The binder, a nanobody, covers a patch of loops, strands and helical surface on 8-oxo-dGTP diphosphatase from Bdellovibrio, where aromatic side chains lie among polar and charged ones. All structures and shifts in binding described here are computed, not measured.

Target sequence: MTKQPVLVVAAVIQRQEDPEGRILVVRRGPDQSGAGFWEFPGGKVEAGEAPEQALAREITEELALNIRVHDLIGEVDFAYPSKTIRLRVYWASVKGGEDLVLTEHDDFRWQRAEEIDVMSLSAADRPFVEKILNGYGKR

Starting nanobody: EVQLVESGGGLVQPGRSLTLSCAASGFTVSNSYMGWYRQAPGKQRELVAAIVDGGTAYADSVKGRFTISRDNAKNSIYLQMNSLRPEDTALYYCAANDDYLDPKLYWGQGTQVTVSS

Computed backbone of the complex, before any changes:
Amino acid sequence: MTKQPVLVVAAVIQRQEDPEGRILVVRRGPDQSGAGFWEFPGGKVEAGEAPEQALAREITEELALNIRVHDLIGEVDFAYPSKTIRLRVYWASVKGGEDLVLTEHDDFRWQRAEEIDVMSLSAADRPFVEKILNGYGKR
Amino acid sequence: EVQLVESGGGLVQPGRSLTLSCAASGFTVSNSYMGWYRQAPGKQRELVAAIVDGGTAYADSVKGRFTISRDNAKNSIYLQMNSLRPEDTALYYCAANDDYLDPKLYWGQGTQVTVSS
Repeated sequence: MTKQPVLVVAAVIQRQEDPEGRILVVRRGPDQSGAGFWEFPGGKVEAGEAPEQALAREITEELALNIRVHDLIGEVDFAYPSKTIRLRVYWASVKGGEDLVLTEHDDFRWQRAEEIDVMSLSAADRPFVEKILNGYGKR
Repeated sequence: EVQLVESGGGLVQPGRSLTLSCAASGFTVSNSYMGWYRQAPGKQRELVAAIVDGGTAYADSVKGRFTISRDNAKNSIYLQMNSLRPEDTALYYCAANDDYLDPKLYWGQGTQVTVSS
């Protein structure tokens, strides 16, 4: 019997009416795994939760933002020594107020995708920069 | 059963260099988060440098002076510290995580670096 990967969701969040199309990246804090690396915010899908529901919940918990979840950008499996994760990444937009509060991350940026330093990202997130630049899930 | 063993600390003069080493056992360093942290007396522990799958991150205070590297064959990471300053004096810890979702870090015992004239 093959164990399933742990399902994780993340959001590529844009603000309403940003002509630069900037997306949110956040930096993991010093007491967390992956500290110092940037990521698209998200988290683990809990039992009984739909992926989009989990994503909205995680963004509210981590950033105090409300989001509307849009189309899927893509999905990758990434093997870590102890487990494989399945990372599903969605477009999202901010719903309501755009001021965020960091609850566990230690920094954030609103950044154009072509300006992202891919190697500064958590390894699982890196494949999504090319997908974003190629318009996956927007068309 | 994860063990991290640091070495290479010592007393050095400002402007000189040191190389710290961290040998890992009980897990494989490739594709794992590994990093160097430091804690000066009376200060909070801070990230110095980290590496995962070829990507690196550095604290602003050490960019251009310190370089983290990994040797998968020796299951080890290193910190090359150039142009050392008195404010780099601290206990330096190796840290690792083998699980993306688990926030727990494994820690070494630390190795002291003292930069003094």

Numbering runs sequentially along each chain, not by an antibody scheme. Every change is made in the binder, on the best design so far, called the template.

Q: Does P103K, in CDR3, leave the target bound more firmly than the starting template does?

A: No, about as firmly, by prediction. Proline only grazes the target's D31, Q32 and S33. Lysine forms a salt bridge with target E104, and binder L105 settles against target S33, but these additions bring no clear gain. Proline stays.

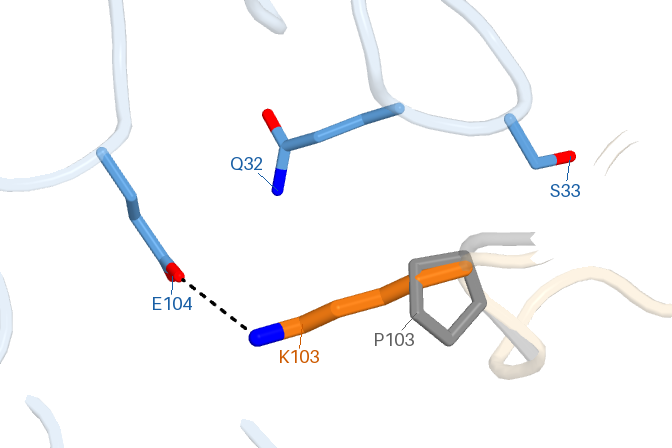
P103K, with the old side chain gray, the new one orange and target Q32, S33 and E104 blue. Throughout, dashed lines are the polar contacts of just the one model drawn; a bond that most other predictions lack is treated as absent in the text.

Q: Do T56K in CDR2 and D102S in CDR3 make the binder stickier?

A: No, it is modelled as about equally sticky. Before and after, position 56 merely brushes target F37 and M119, and position 102 brushes target S33, which may explain the indifference. Neither change is kept.

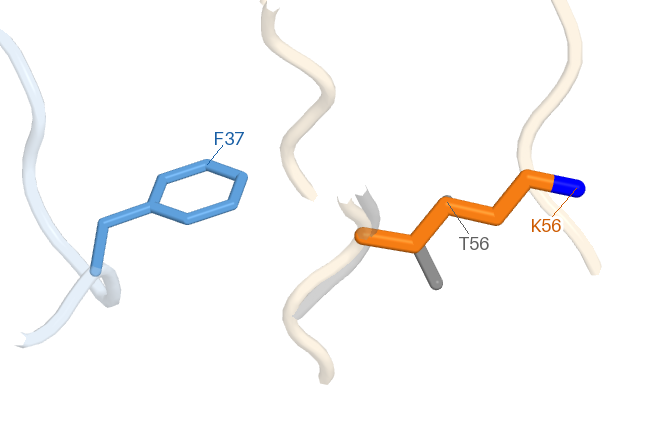
T56K beside target F37.

Q: Would the G55E variant outcompete the template for the target?

A: No, it is predicted to lose. This CDR2 glycine lies at the fringe of target F37, M119 and R126. The variant cannot be placed reliably, so contacts offer no explanation, though the loop may need glycine's small size or flexibility. Glycine stays.

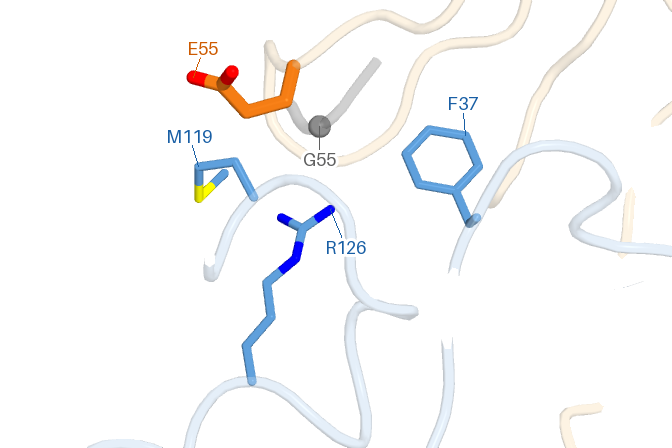
G55E with target F37, M119 and R126.

Q: Will Y100M, in CDR3, let the binder engage the target more strongly?

A: No, about as strongly in the model. Tyrosine rests against target Y80 and I85, while methionine keeps only Y80. The ring and its I85 contact therefore seem dispensable. The template is unchanged.

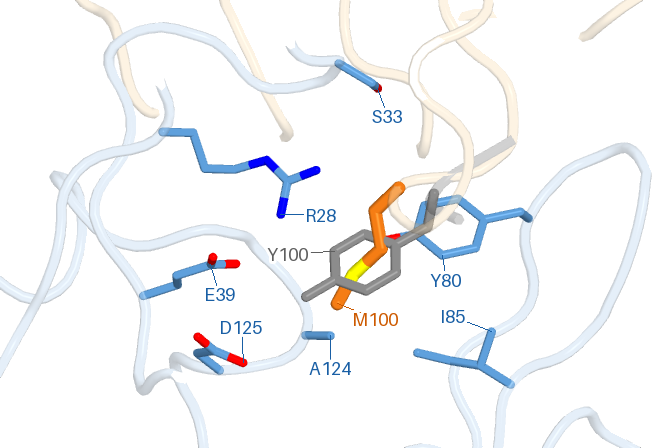
Y100M among target residues including Y80 and I85.

Q: Does Y100P undermine what the template already does well?

A: No, it builds on it, improving predicted binding. Proline also keeps target Y80 and gives up I85, while binder N31 gains a hydrogen bond to the backbone of target A79. Since methionine has the same partner without the benefit, proline may help by stiffening CDR3 in a useful shape. Y100P joins the template.

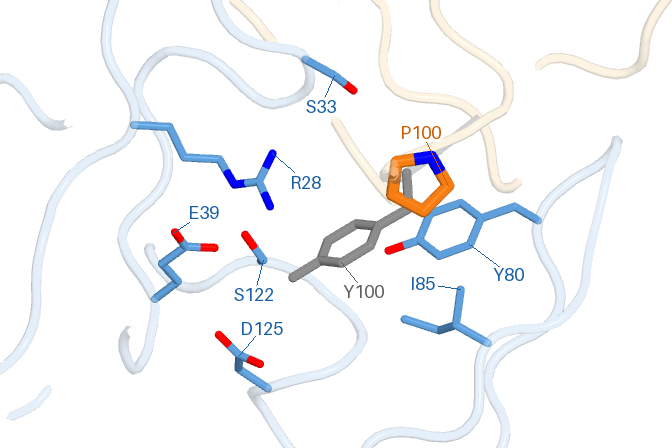
Y100P with target residues including R28, Y80 and I85.

Q: Does D98T, in CDR3, leave the target held more firmly?

A: No, less firmly, by prediction. Aspartate lies against target P81, and its backbone makes hydrogen bonds with target S82. Threonine retains a bond to S82 but loses the backbone-to-backbone one and the P81 contact. Binder N97 also loses its bond to target S33. A side chain that branches so near the backbone may distort the loop. Aspartate stays.

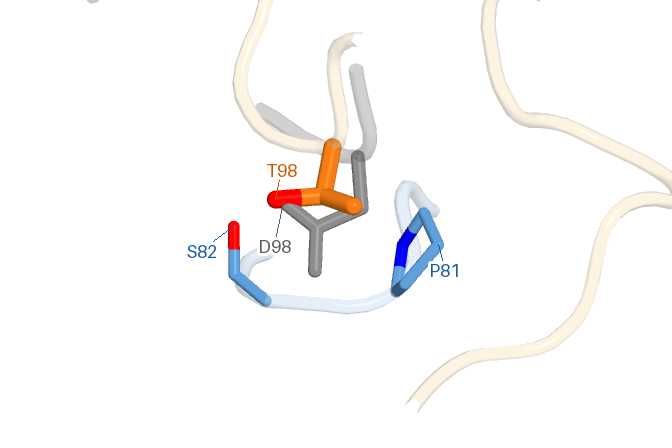
D98T beside target P81 and S82.

Q: Does D98E make the binder stickier?

A: No, it is computed to be about equally sticky. Like threonine, glutamate keeps a bond to target S82 and loses the backbone-to-backbone one, so that loss alone seems tolerable. Unlike threonine, it preserves the negative charge and the contact with target P81, either of which may matter. The template is unchanged.

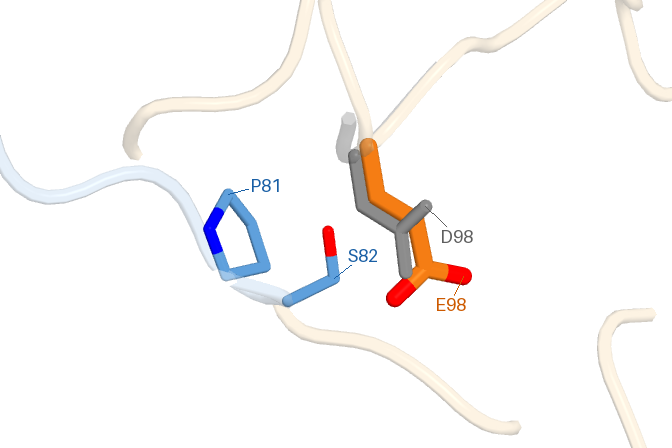
D98E beside target P81 and S82.

Q: Would a variant with V52F, D53L and G55L in CDR2, plus P100F in CDR3, outcompete the template?

A: No, it is predicted to lose by a wide margin. In the template, V52 meets target F37, the backbones of V52 and D53 bond to target R126, G55 sits at the rim, and P100 meets target Y80. No dependable arrangement emerges for the variant. The added hydrophobic bulk may not fit, but no single change can be blamed, and all are dropped.

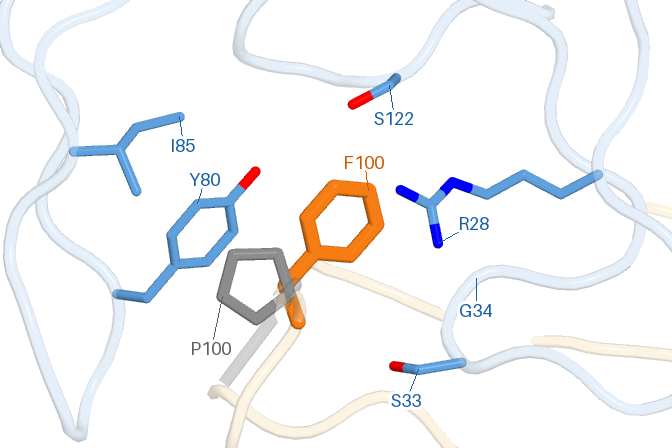
P100F with target residues including R28, Y80 and I85.

Q: Will V52E let the binder engage the target more strongly?

A: Yes, more strongly in the model. Glutamate keeps valine's contact with target F37 and its backbone bond to R126. It also reaches the target's helical A123, touching it and hydrogen bonding to its backbone. Binder D53 now meets target F78, and binder N31 trades its bond to target A79 for contact with P81. A longer, acidic side chain plausibly suits this spot between an aromatic ring and an arginine. V52E is carried forward.

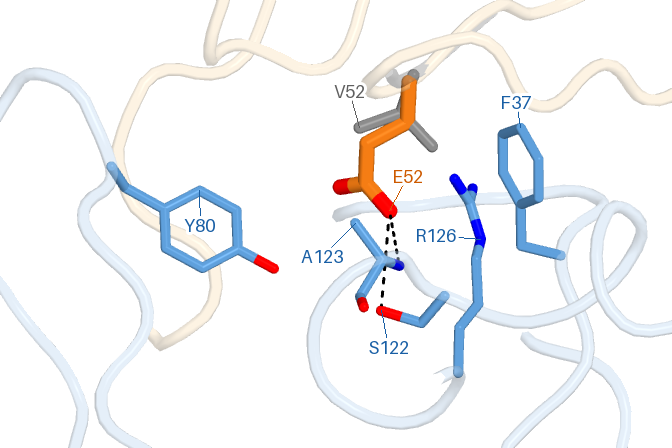
V52E with target residues including F37, A123 and R126.

Q: Do S30E in CDR1, D53F and G54D in CDR2, and D98E in CDR3 undermine the template's strengths?

A: No, they build on them, with better predicted binding. Phenylalanine at 53 gives up the backbone bond to target R126 but adds Y80 to its target partners F78 and A123, placing a ring among rings. Binder E30, unlike serine, just reaches target P81. Position 54 still skims target M119 and R126, and binder E98 keeps only a backbone bond to target S82.

Elsewhere, binder Y37 bonds to the backbone of target P30, while binder E52 lets go of target A123 and R126. Aromatic packing is a plausible source of the gain, but this trial does not isolate it. All four changes enter the template.

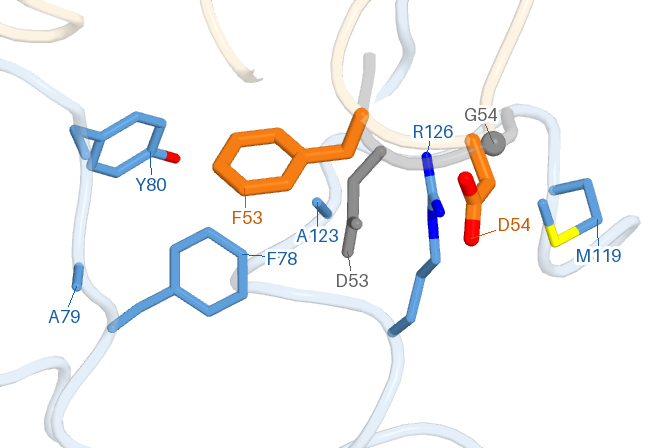
D53F and G54D with target residues including F78, Y80, A123 and R126.

Q: Do I51K and F53T, both in CDR2, leave the target bound more firmly?

A: No, less firmly, by prediction. Position 51 hardly reaches target F37 either way. Threonine keeps target A123 and bonds to R126 but abandons F78 and Y80, and binder N31 leaves target P81. Binder E52 recovers its links to target A123 and R126. Polar bonds seem a poor exchange for aromatic packing here, although the lysine may share the blame. Neither change is kept.

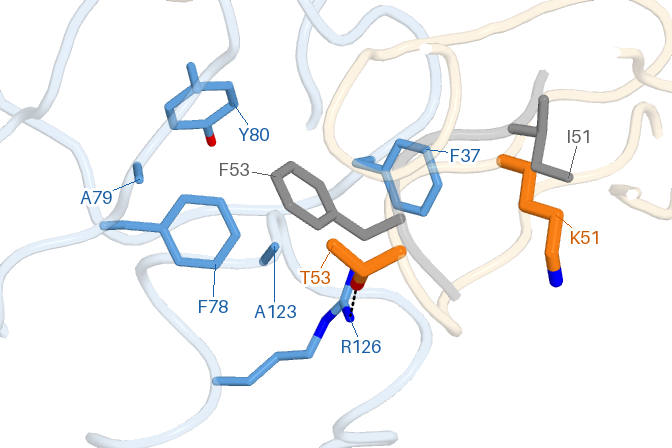
F53T and I51K with target residues including F37, F78, Y80 and R126.

Q: Does I51W make the binder stickier?

A: No, it is modelled as less sticky. Tryptophan, like isoleucine, only grazes target F37. Binder E52 regains its bonds to target A123 and R126, while binder Y37 loses its bond to target P30. The large ring may act indirectly, by shifting CDR2. Isoleucine stays.

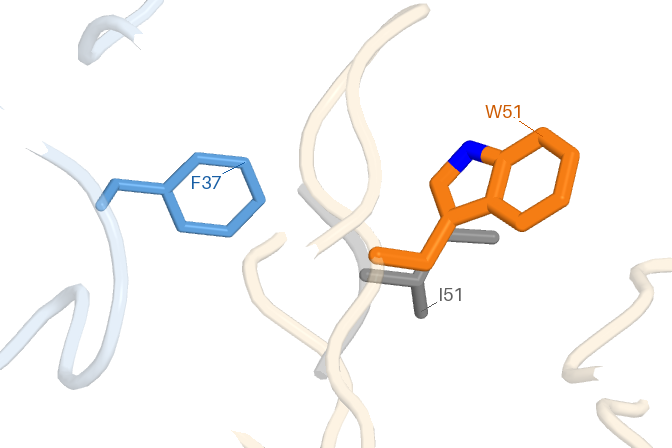
I51W beside target F37.

Q: Would a variant with N31I in CDR1 and E52V in CDR2 outcompete the template?

A: No, it is expected to lose heavily. Position 31 still meets target P81, and position 52 still meets target F37. The only contact lost is the backbone bond from binder E98 to target S82, which hardly explains so large a drop. Undoing the helpful V52E probably contributes, but its effect cannot be separated from that of N31I. The template stands.

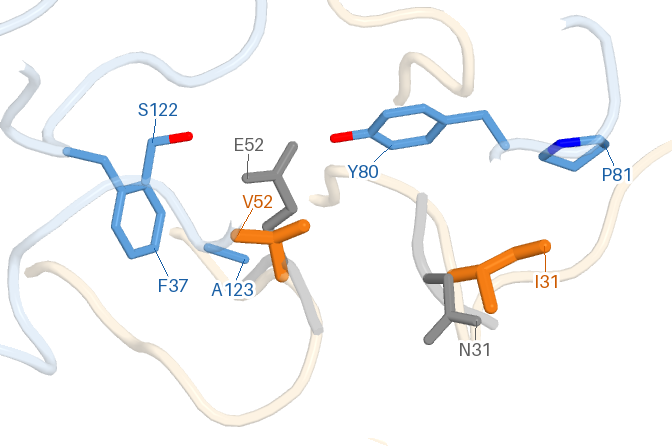
E52V and N31I with target residues including F37, P81 and A123.

Q: Will D102A and P103K, in CDR3, let the binder engage the target more strongly?

A: Yes, more strongly in the model. The old residues only skim the target loop around S33. Now alanine pairs backbone to backbone with target S33, and lysine makes a hydrogen bond to target Q32 and a salt bridge with E104. Binder Y33 and D99 also engage target S33, and binder P100 meets target K83. In exchange, binder N97 releases target S33 and binder Y37 releases target P30.

P103K alone is neutral on the starting design, so alanine may let the loop settle closer, or the intervening changes may prepare the way. Both changes are kept.

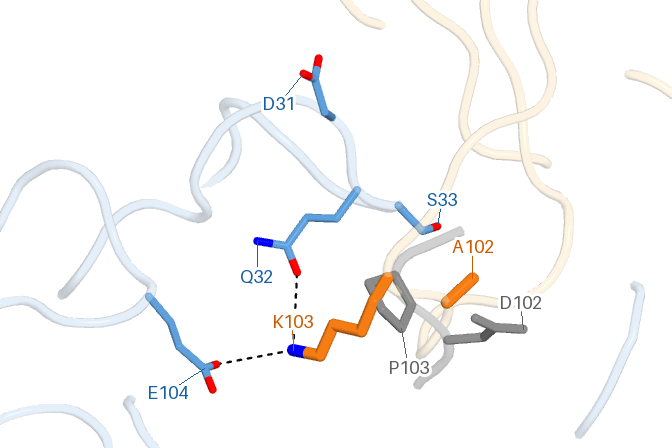
P103K and D102A with target D31, Q32, S33 and E104.

Q: Does A57Y, in CDR2, undermine what the template does well?

A: No, its predicted binding keeps pace. Alanine fits against target G36 and F37, whereas tyrosine keeps only G36. The extra bulk appears tolerated but unrewarded, and alanine stays.

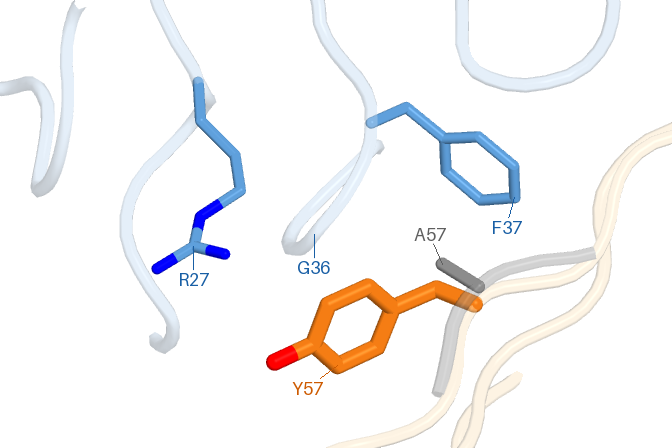
A57Y with target R27, G36 and F37.

The best design overall carries S30E, V52E, D53F, G54D, D98E, Y100P, D102A and P103K. It is predicted to bind far better than the start, and its interface is modelled with confidence.

Final sequence: EVQLVESGGGLVQPGRSLTLSCAASGFTVENSYMGWYRQAPGKQRELVAAIEFDGTAYADSVKGRFTISRDNAKNSIYLQMNSLRPEDTALYYCAANEDPLAKKLYWGQGTQVTVSS

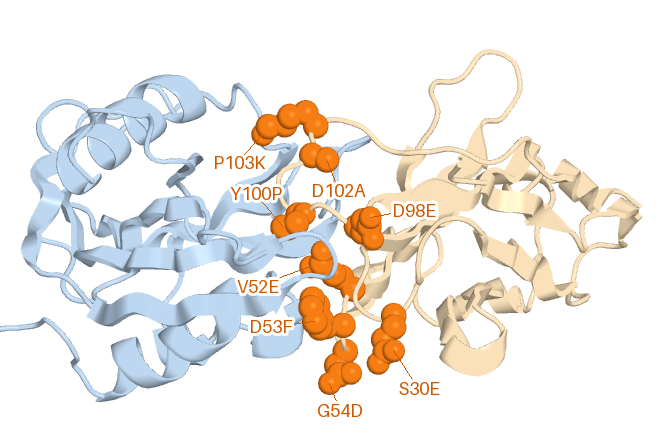
The final complex, with the target pale blue, the binder pale orange and side chains that differ from the start as orange spheres.

Against this target, the predictions favor a binder that covers the aromatic surface and grips the neighbouring loops. Binder Y33, E52 and A57 gather around target F37, with glutamate preferred to valine at 52. An aromatic ring at 53 appears to suit target F78, Y80 and A123, although that evidence comes from combined changes. Binder N31 and an acidic residue at 98 cover target P81.

In CDR3, the predictions favor proline at 100 against target Y80. On either side, the unvaried D99 pairs with target K83 and the hydrophobic L101 lies against target V8 and K44. A small residue at 102 together with lysine at 103 engages target Q32, S33 and E104.

The predictions disfavor glutamate in place of binder G55, tryptophan at 51, threonine at 98, the pairing of I31 with V52, and several bulky hydrophobic changes at once across CDR2 and position 100. A new salt bridge or hydrogen bond does not by itself ensure better predicted binding, so each needs weighing against what happens across the rest of the interface.